# A helical minibinder against precorrin-2 dehydrogenase

The target was a bacterial precorrin-2 dehydrogenase, possibly a single domain of the enzyme. Its site combined a stretch of loops and short strands, rich in small and nonpolar residues, with flanking helices bearing charged side chains.

Target sequence: MSFFPAYLKLDNKKILVVGGGKIAGDKISHLLDFTHNITIIAPEIDERVQEFITTHSLPYHKRSYQTGDVEGFFIVIVAVDDLEVQKTIYEECQKYGALCNAVDSVEYCDFIFPSYIKKGELIIAFSTSGASPALSKYLRRAIEKLLPANIASFLQELKTLRATLPKGKERMELLDKKAKEYIQKHFKG

Starting binder: EYSEAEIDAFADRLRGLSREERYERAREERRRYAAEIEDPRDRLEQSEQLMIAFQLRLEELDDD

Folding the sequences together gives this model.
């Protein structure tokens, strides 16, 4: 079993979530850090999922999954308890070319949700590939403590300088120097 | 917290069960542990990592 780390471009990509319980809510909450292009299909939803739908104007279909519902989706999250339904949806995802993540079996997952830290434009994602779930949690907390409080605003400063300064060697050298000095200031070797 | 030793002890308790029973028990155990976690971010991350950890143990048992 092998996982390759990648950042997926979600611009104009639709995501389907099948299910409306606690697990669905956890995965929707995670996805909302990156995209609002999320559609929900579930016969019932809990209060938190309702709040996400209302707050972000997410499309919601109050019914069970039906054959063909995955068509046109880039990612499908299967958050229902029934293992046979998870298998069925996974197989339809393979047919239509959607990436599937299911709740109960790695067999029905094309990808997993990593541990991650997001500070503005900075995204750090990691996994222990199941070797130590506990280490993964403590590592996330340790890395969060190491990051300077202003790293998001610093990255925004670099972005602004790139956009407003003339293209060329001087800009390139300034941006490099600022990045190097920032690391040296905040991460002593 | 669900330690490496607890994962191994759980996998040892699956020995002698059918493949279907082992996979069902692992799913139930992961869900039981996840239900005890209050923080949604921790719950998602731990649930995903335990799913992988249990799968590695299940595959080892399948090879026996």

The 64-residue binder laid its third helix across the site, with further contacts from its second helix and N-terminal region. All structures and changes in binding here were computed, not measured. Each mutant was built on and compared with the working design, the best up to that point. Substitutions always refer to the binder.

## The third helix

The first mutant combined R41M and Q49D. Arg41 had hydrogen-bonded to the target's Tyr116 backbone and paired with Glu144, while Gln49 bonded to target Ser127, Thr128 and the Gly130 backbone. Predicted binding was sharply reduced. Met41 only grazed target His30, and Asp49 bonded to Ser136 instead. Methionine cannot replace arginine's polar contacts, and the shorter aspartate lacks glutamine's donor group, so either could have contributed.

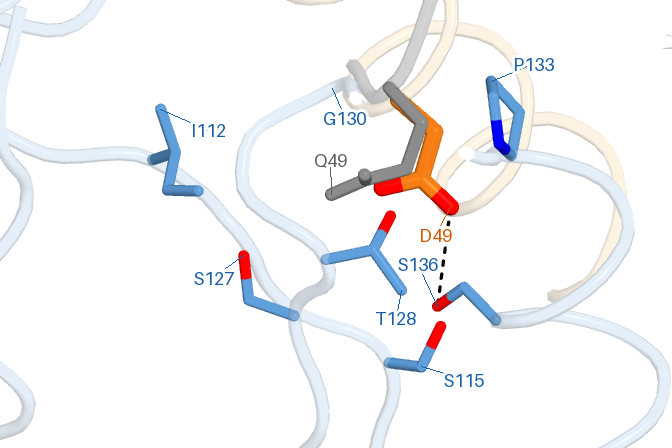
Q49D near target Ser127, Thr128, Gly130 and Ser136, with the old side chain gray, the new one orange and target residues blue. Each close-up shows one of several predicted models, with close polar atoms joined by dashes; the text goes by what most predictions agree on, which may be fewer bonds.

Next came L44H, E45N, E48M and M51Q. Leu44 had rested on target Asp26, Lys27, His30 and Phe113, Glu45 had paired with Arg140, and Met51 had lain along target residues 104–106. Glu48 had formed a salt bridge to target Lys27 and hydrogen bonds to Asn101 and the Phe113 backbone. The result was a large predicted loss, with no reliable bound structure. Removing acids that faced basic residues was a plausible cause.

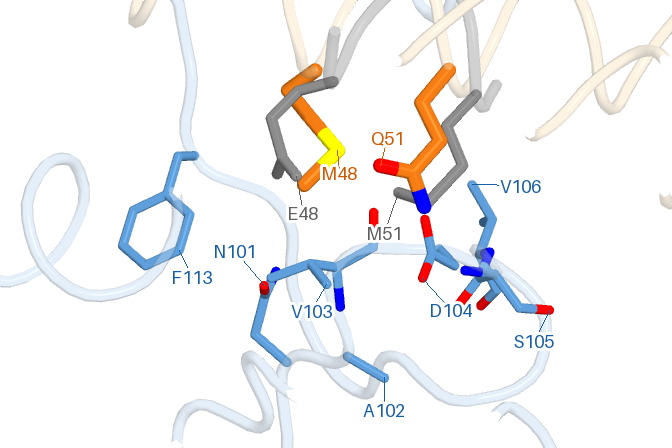
M51Q and E48M beside target Asn101, Asp104, Val106 and Phe113.

## The N-terminus and flanking contacts

E4N and R30Y altered a glutamate that skimmed target Ala131 and an arginine that engaged target Asp104 and the Val103 backbone. The pair was predicted to weaken binding. Asn4 bonded to the Ala131 backbone, but Tyr30 merely leaned on Asp104. The missing charge pair may have outweighed the new bond.

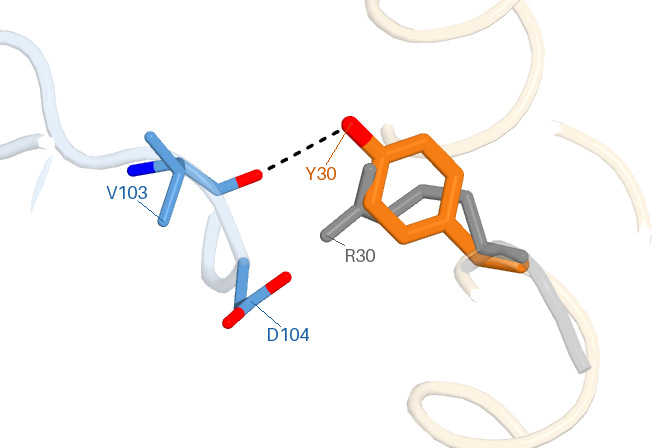
R30Y beside target Val103 and Asp104.

E1D shortened an acid that had paired with target Lys137 and touched Tyr138, while A53I enlarged a side chain resting on target Gly130. Predicted binding was essentially unchanged, and neither was kept. Asp1 had no persistent partner and Ile53 still met Gly130. A new salt bridge from binder Arg27 to target Asp104 may have offset the lost one.

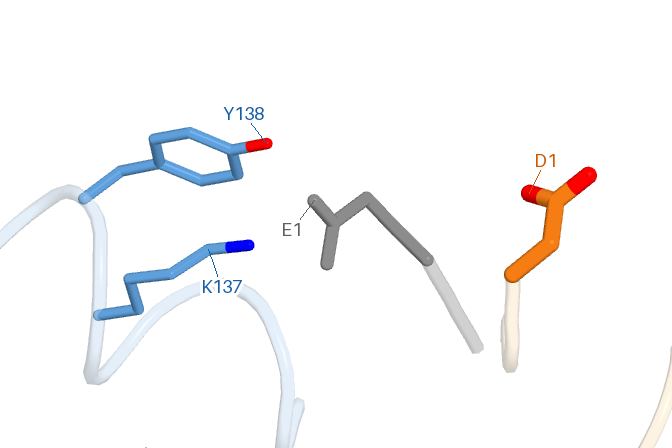
E1D near target Lys137 and Tyr138.

Y2W and R43Y placed aromatics where Tyr2 had brushed target Ala134 and where Arg43 had paired with target Asp26, close to the basic Lys22 and Arg48. This mutant was predicted to bind far more weakly and could not be placed with confidence. The Asp26 pairing may have been worth its like-charged neighbors, though tryptophan's bulk was another suspect.

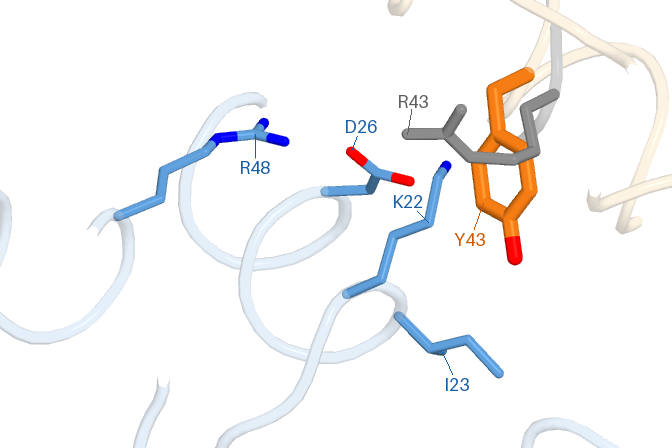
R43Y among target Lys22, Ile23, Asp26 and Arg48.

R31M removed an arginine bridging target Asp81 and Asp104, and P40Y replaced a proline in faint contact with target Asp26 and Arg48. Together they were predicted to destabilize the complex severely, leaving its arrangement uncertain. Methionine offered the acidic patch no countercharge, and losing proline might have disturbed the start of the third helix.

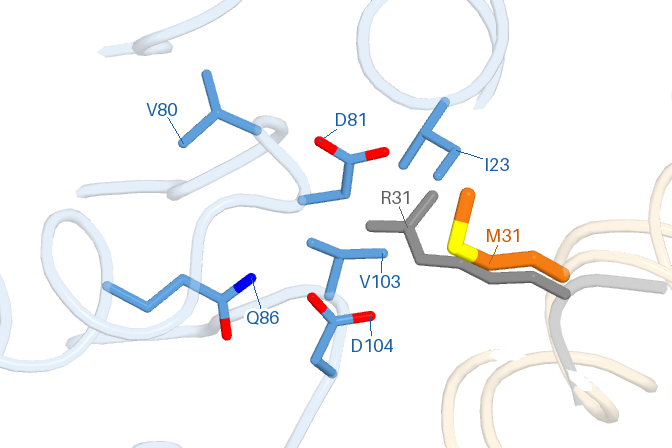
R31M near target Val80, Asp81, Val103 and Asp104.

## Along the third helix and its neighbors

Another mutant carried E1D, A11V, L44Q and M51L. Glu1 had paired with target Lys137, and Ala11 had no regular target partner. Leu44 had covered the target's Lys27 and its neighbors, and Met51 its 104–106 loop. Predicted binding was improved, and this became the working design.

Asp1 now held Lys137 and hydrogen-bonded to Tyr138, Val11 stayed clear of the target, and Gln44 kept only Lys27. Leu51 retained methionine's partners, while binder Arg57 reached the target's Gly130 backbone. The less flexible leucine may have suited the loop, but its effect was not isolated.

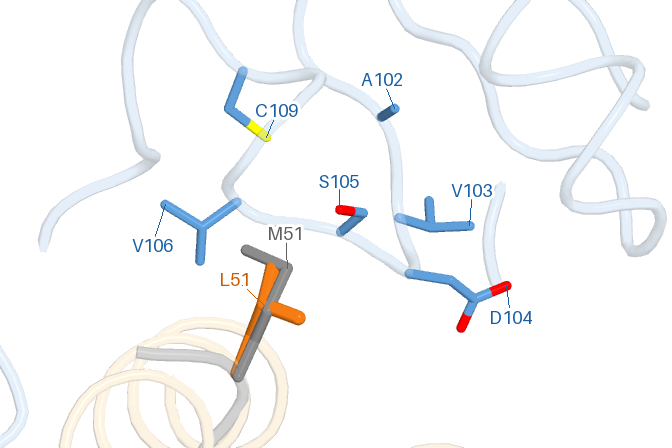
M51L against target Asp104, Ser105 and Val106.

R43D reversed the charge facing target Asp26, and E48L removed the acid that held target Lys27 and Asn101 and now also touched Ile112. A large predicted loss followed, without a dependable binding mode. Asp43 could have repelled Asp26, and leucine could reproduce none of Glu48's polar bonds.

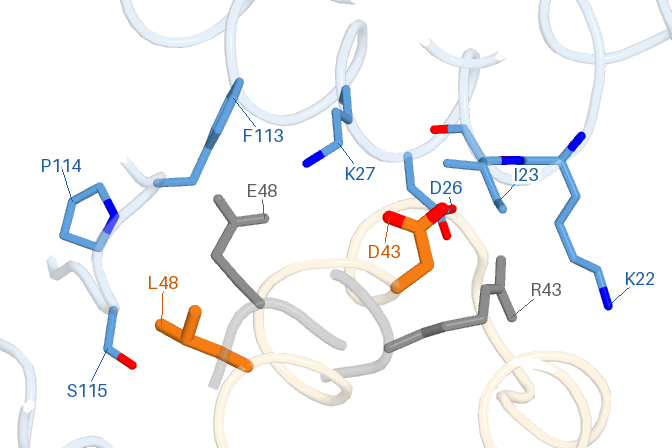
E48L and R43D overlaid on the working design's pose, near target Lys22, Asp26, Lys27 and Phe113.

E48L appeared again with R30G, which deleted a side chain paired with target Asp104. This too was predicted to weaken binding greatly, and no convincing complex emerged. Both substitutions removed salt bridges, and glycine may also have loosened the second helix.

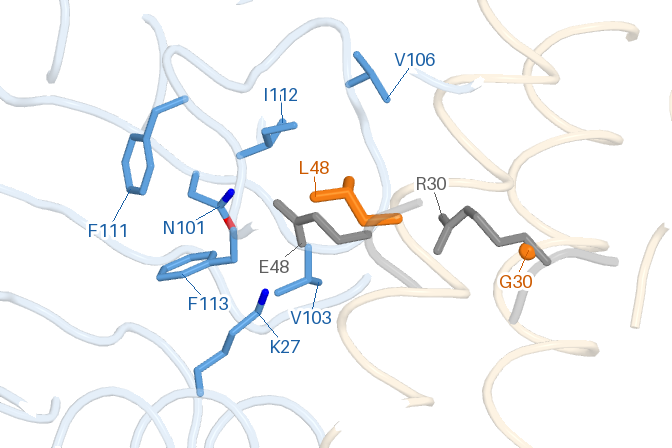
E48L and R30G near target Lys27, Asn101, Val103 and Phe113.

P40N, R41V, R43S and A53Y were then combined. Pro40 had touched target Arg48, Arg41 and Arg43 had paired with target Glu144 and Asp26, and Ala53 had sat against target Gly130 and Pro133. Predicted binding fell steeply, and the binder's position was unresolved. Lost charge pairs or a tyrosine crowding the loop could each have explained it.

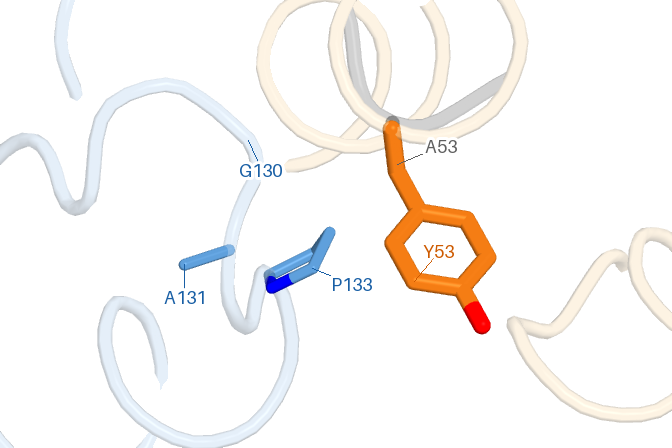
A53Y beside target Gly130, Ala131 and Pro133.

Q46K replaced a glutamine bonded to the target's Pro133 backbone, while L51M restored methionine against the 104–106 loop. The mutant was predicted to bind more weakly. Lys46 scarcely reached Pro133, Met51 shifted from target Asp104 toward Cys109, and binder Arg30 lost its salt bridge to Asp104. This fitted a preference for leucine at 51, though the lysine could equally have been responsible.

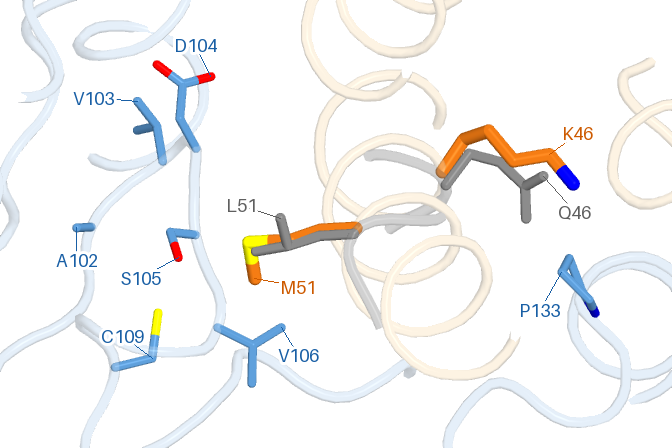
L51M and Q46K with target Asp104, Val106, Cys109 and Pro133.

A53G removed the methyl group against target Gly130 and Pro133, and Q55H changed a glutamine lying on target Met1 and Val106. These were predicted to stabilize the complex, and both entered the working design. Gly53 hardly met the target, whereas His55 kept the old partners and added Glu107. Binder Arg30 also regained its bond to the target's Val103 backbone. The flat ring may have packed better; simple relief of crowding at 53 seemed less likely, since isoleucine had been tolerated there.

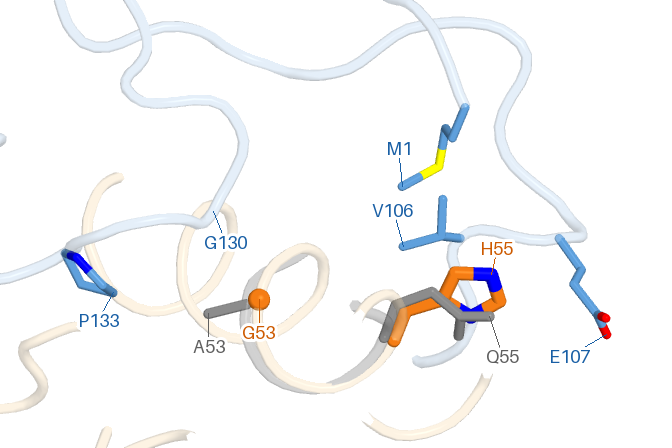
Q55H and A53G near target Met1, Val106, Glu107, Gly130 and Pro133.

## Charged side chains and the first helix

R30Q and E45M neutralized the partners of target Asp104 and Arg140, respectively. Predicted binding was greatly reduced. Gln30 made only glancing contact, while Met45 packed against target Ser115, Tyr116 and Arg140. Packing apparently could not make up for the missing salt bridges.

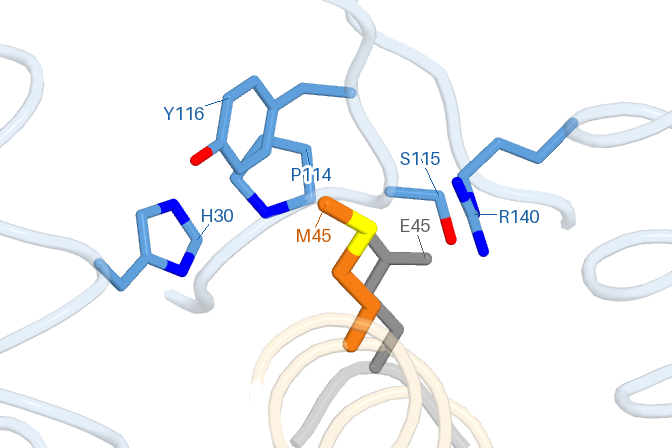
E45M among target Ser115, Tyr116 and Arg140.

E4L changed a glutamate lightly touching target Ala131 and Ser132, and E48A truncated the one bound to target Lys27, Asn101 and Phe113. They were predicted to destabilize the complex markedly. Leu4 settled on Ala131, but Ala48 kept just a trace of contact with Phe113. The emptied polar network was the likelier cause, as every mutant lacking Glu48 had suffered a large predicted loss.

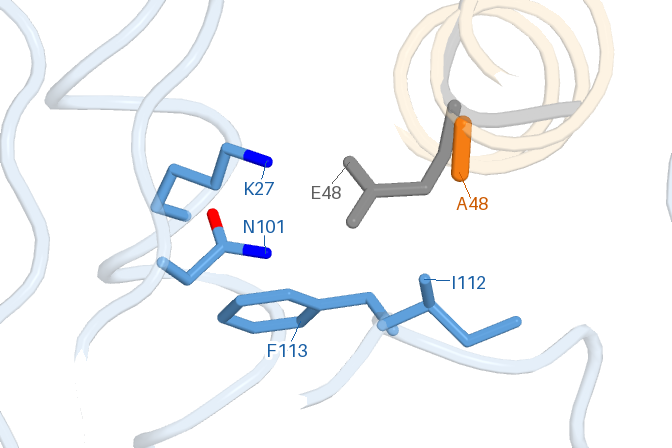
E48A near target Lys27, Asn101, Ile112 and Phe113.

E4D shortened that same glutamate beside target Ala131 and Ser132, and E6R reversed a charge with no stable target contact. The pair was predicted to strengthen binding and was carried forward. Asp4 hydrogen-bonded to target Ser132 and the Ala134 backbone, packing against both, although binder Arg41 lost its pairing with target Glu144. The short carboxylate seemed well placed to cap the start of the target helix. Arg6 remained unengaged, but an indirect contribution was possible.

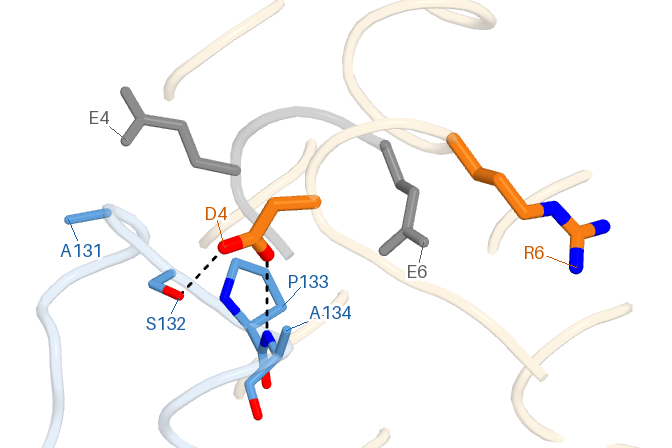
E4D and E6R near target Ala131, Ser132, Pro133 and Ala134.

## The resulting interface

This mutant was the best overall, carrying E1D, E4D, E6R, A11V, L44Q, M51L, A53G and Q55H. It was predicted to bind far more tightly than the starting design, with a confidently modelled interface.

Final binder: DYSDARIDAFVDRLRGLSREERYERAREERRRYAAEIEDPRDRQEQSEQLLIGFHLRLEELDDD

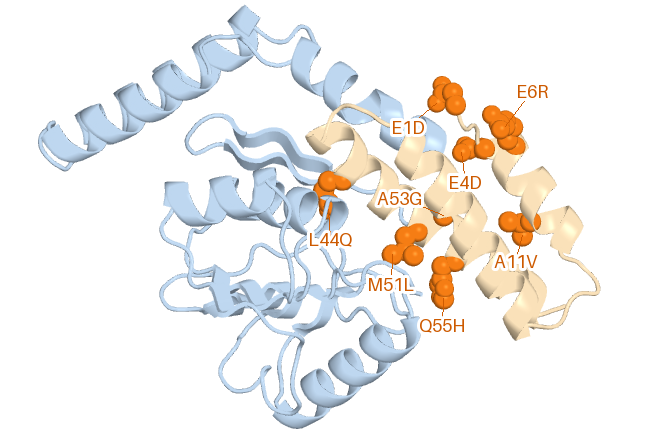
The final complex, with the target pale blue, the binder pale orange and side chains differing from the start as orange spheres.

## What the target asked of a binder

Because substitutions always came in groups, preferences at single positions remained inferences. The predictions most consistently favored glutamate at binder position 48, serving target Lys27, Asn101 and the Phe113 backbone. They also favored matched charges around it: Arg30 and Arg31 toward the target's Asp104 and Asp81, Arg43 toward its Asp26, and Glu45 toward its Arg140. Arg41 and Gln49 supplied hydrogen bonds to the target's Tyr116 backbone and Ser127.

Packing came from binder Leu51 and His55 around target Val106, and from the unvaried Ile52 against target Phe3 and Ile112. The predictions accepted glutamine at 44 and glycine at 53, and favored a short acid at 4, beside target Ser132 and Ala134. Above all, they argued against replacing the charged anchors with nonpolar, aromatic or neutral polar side chains, even where these offered new packing.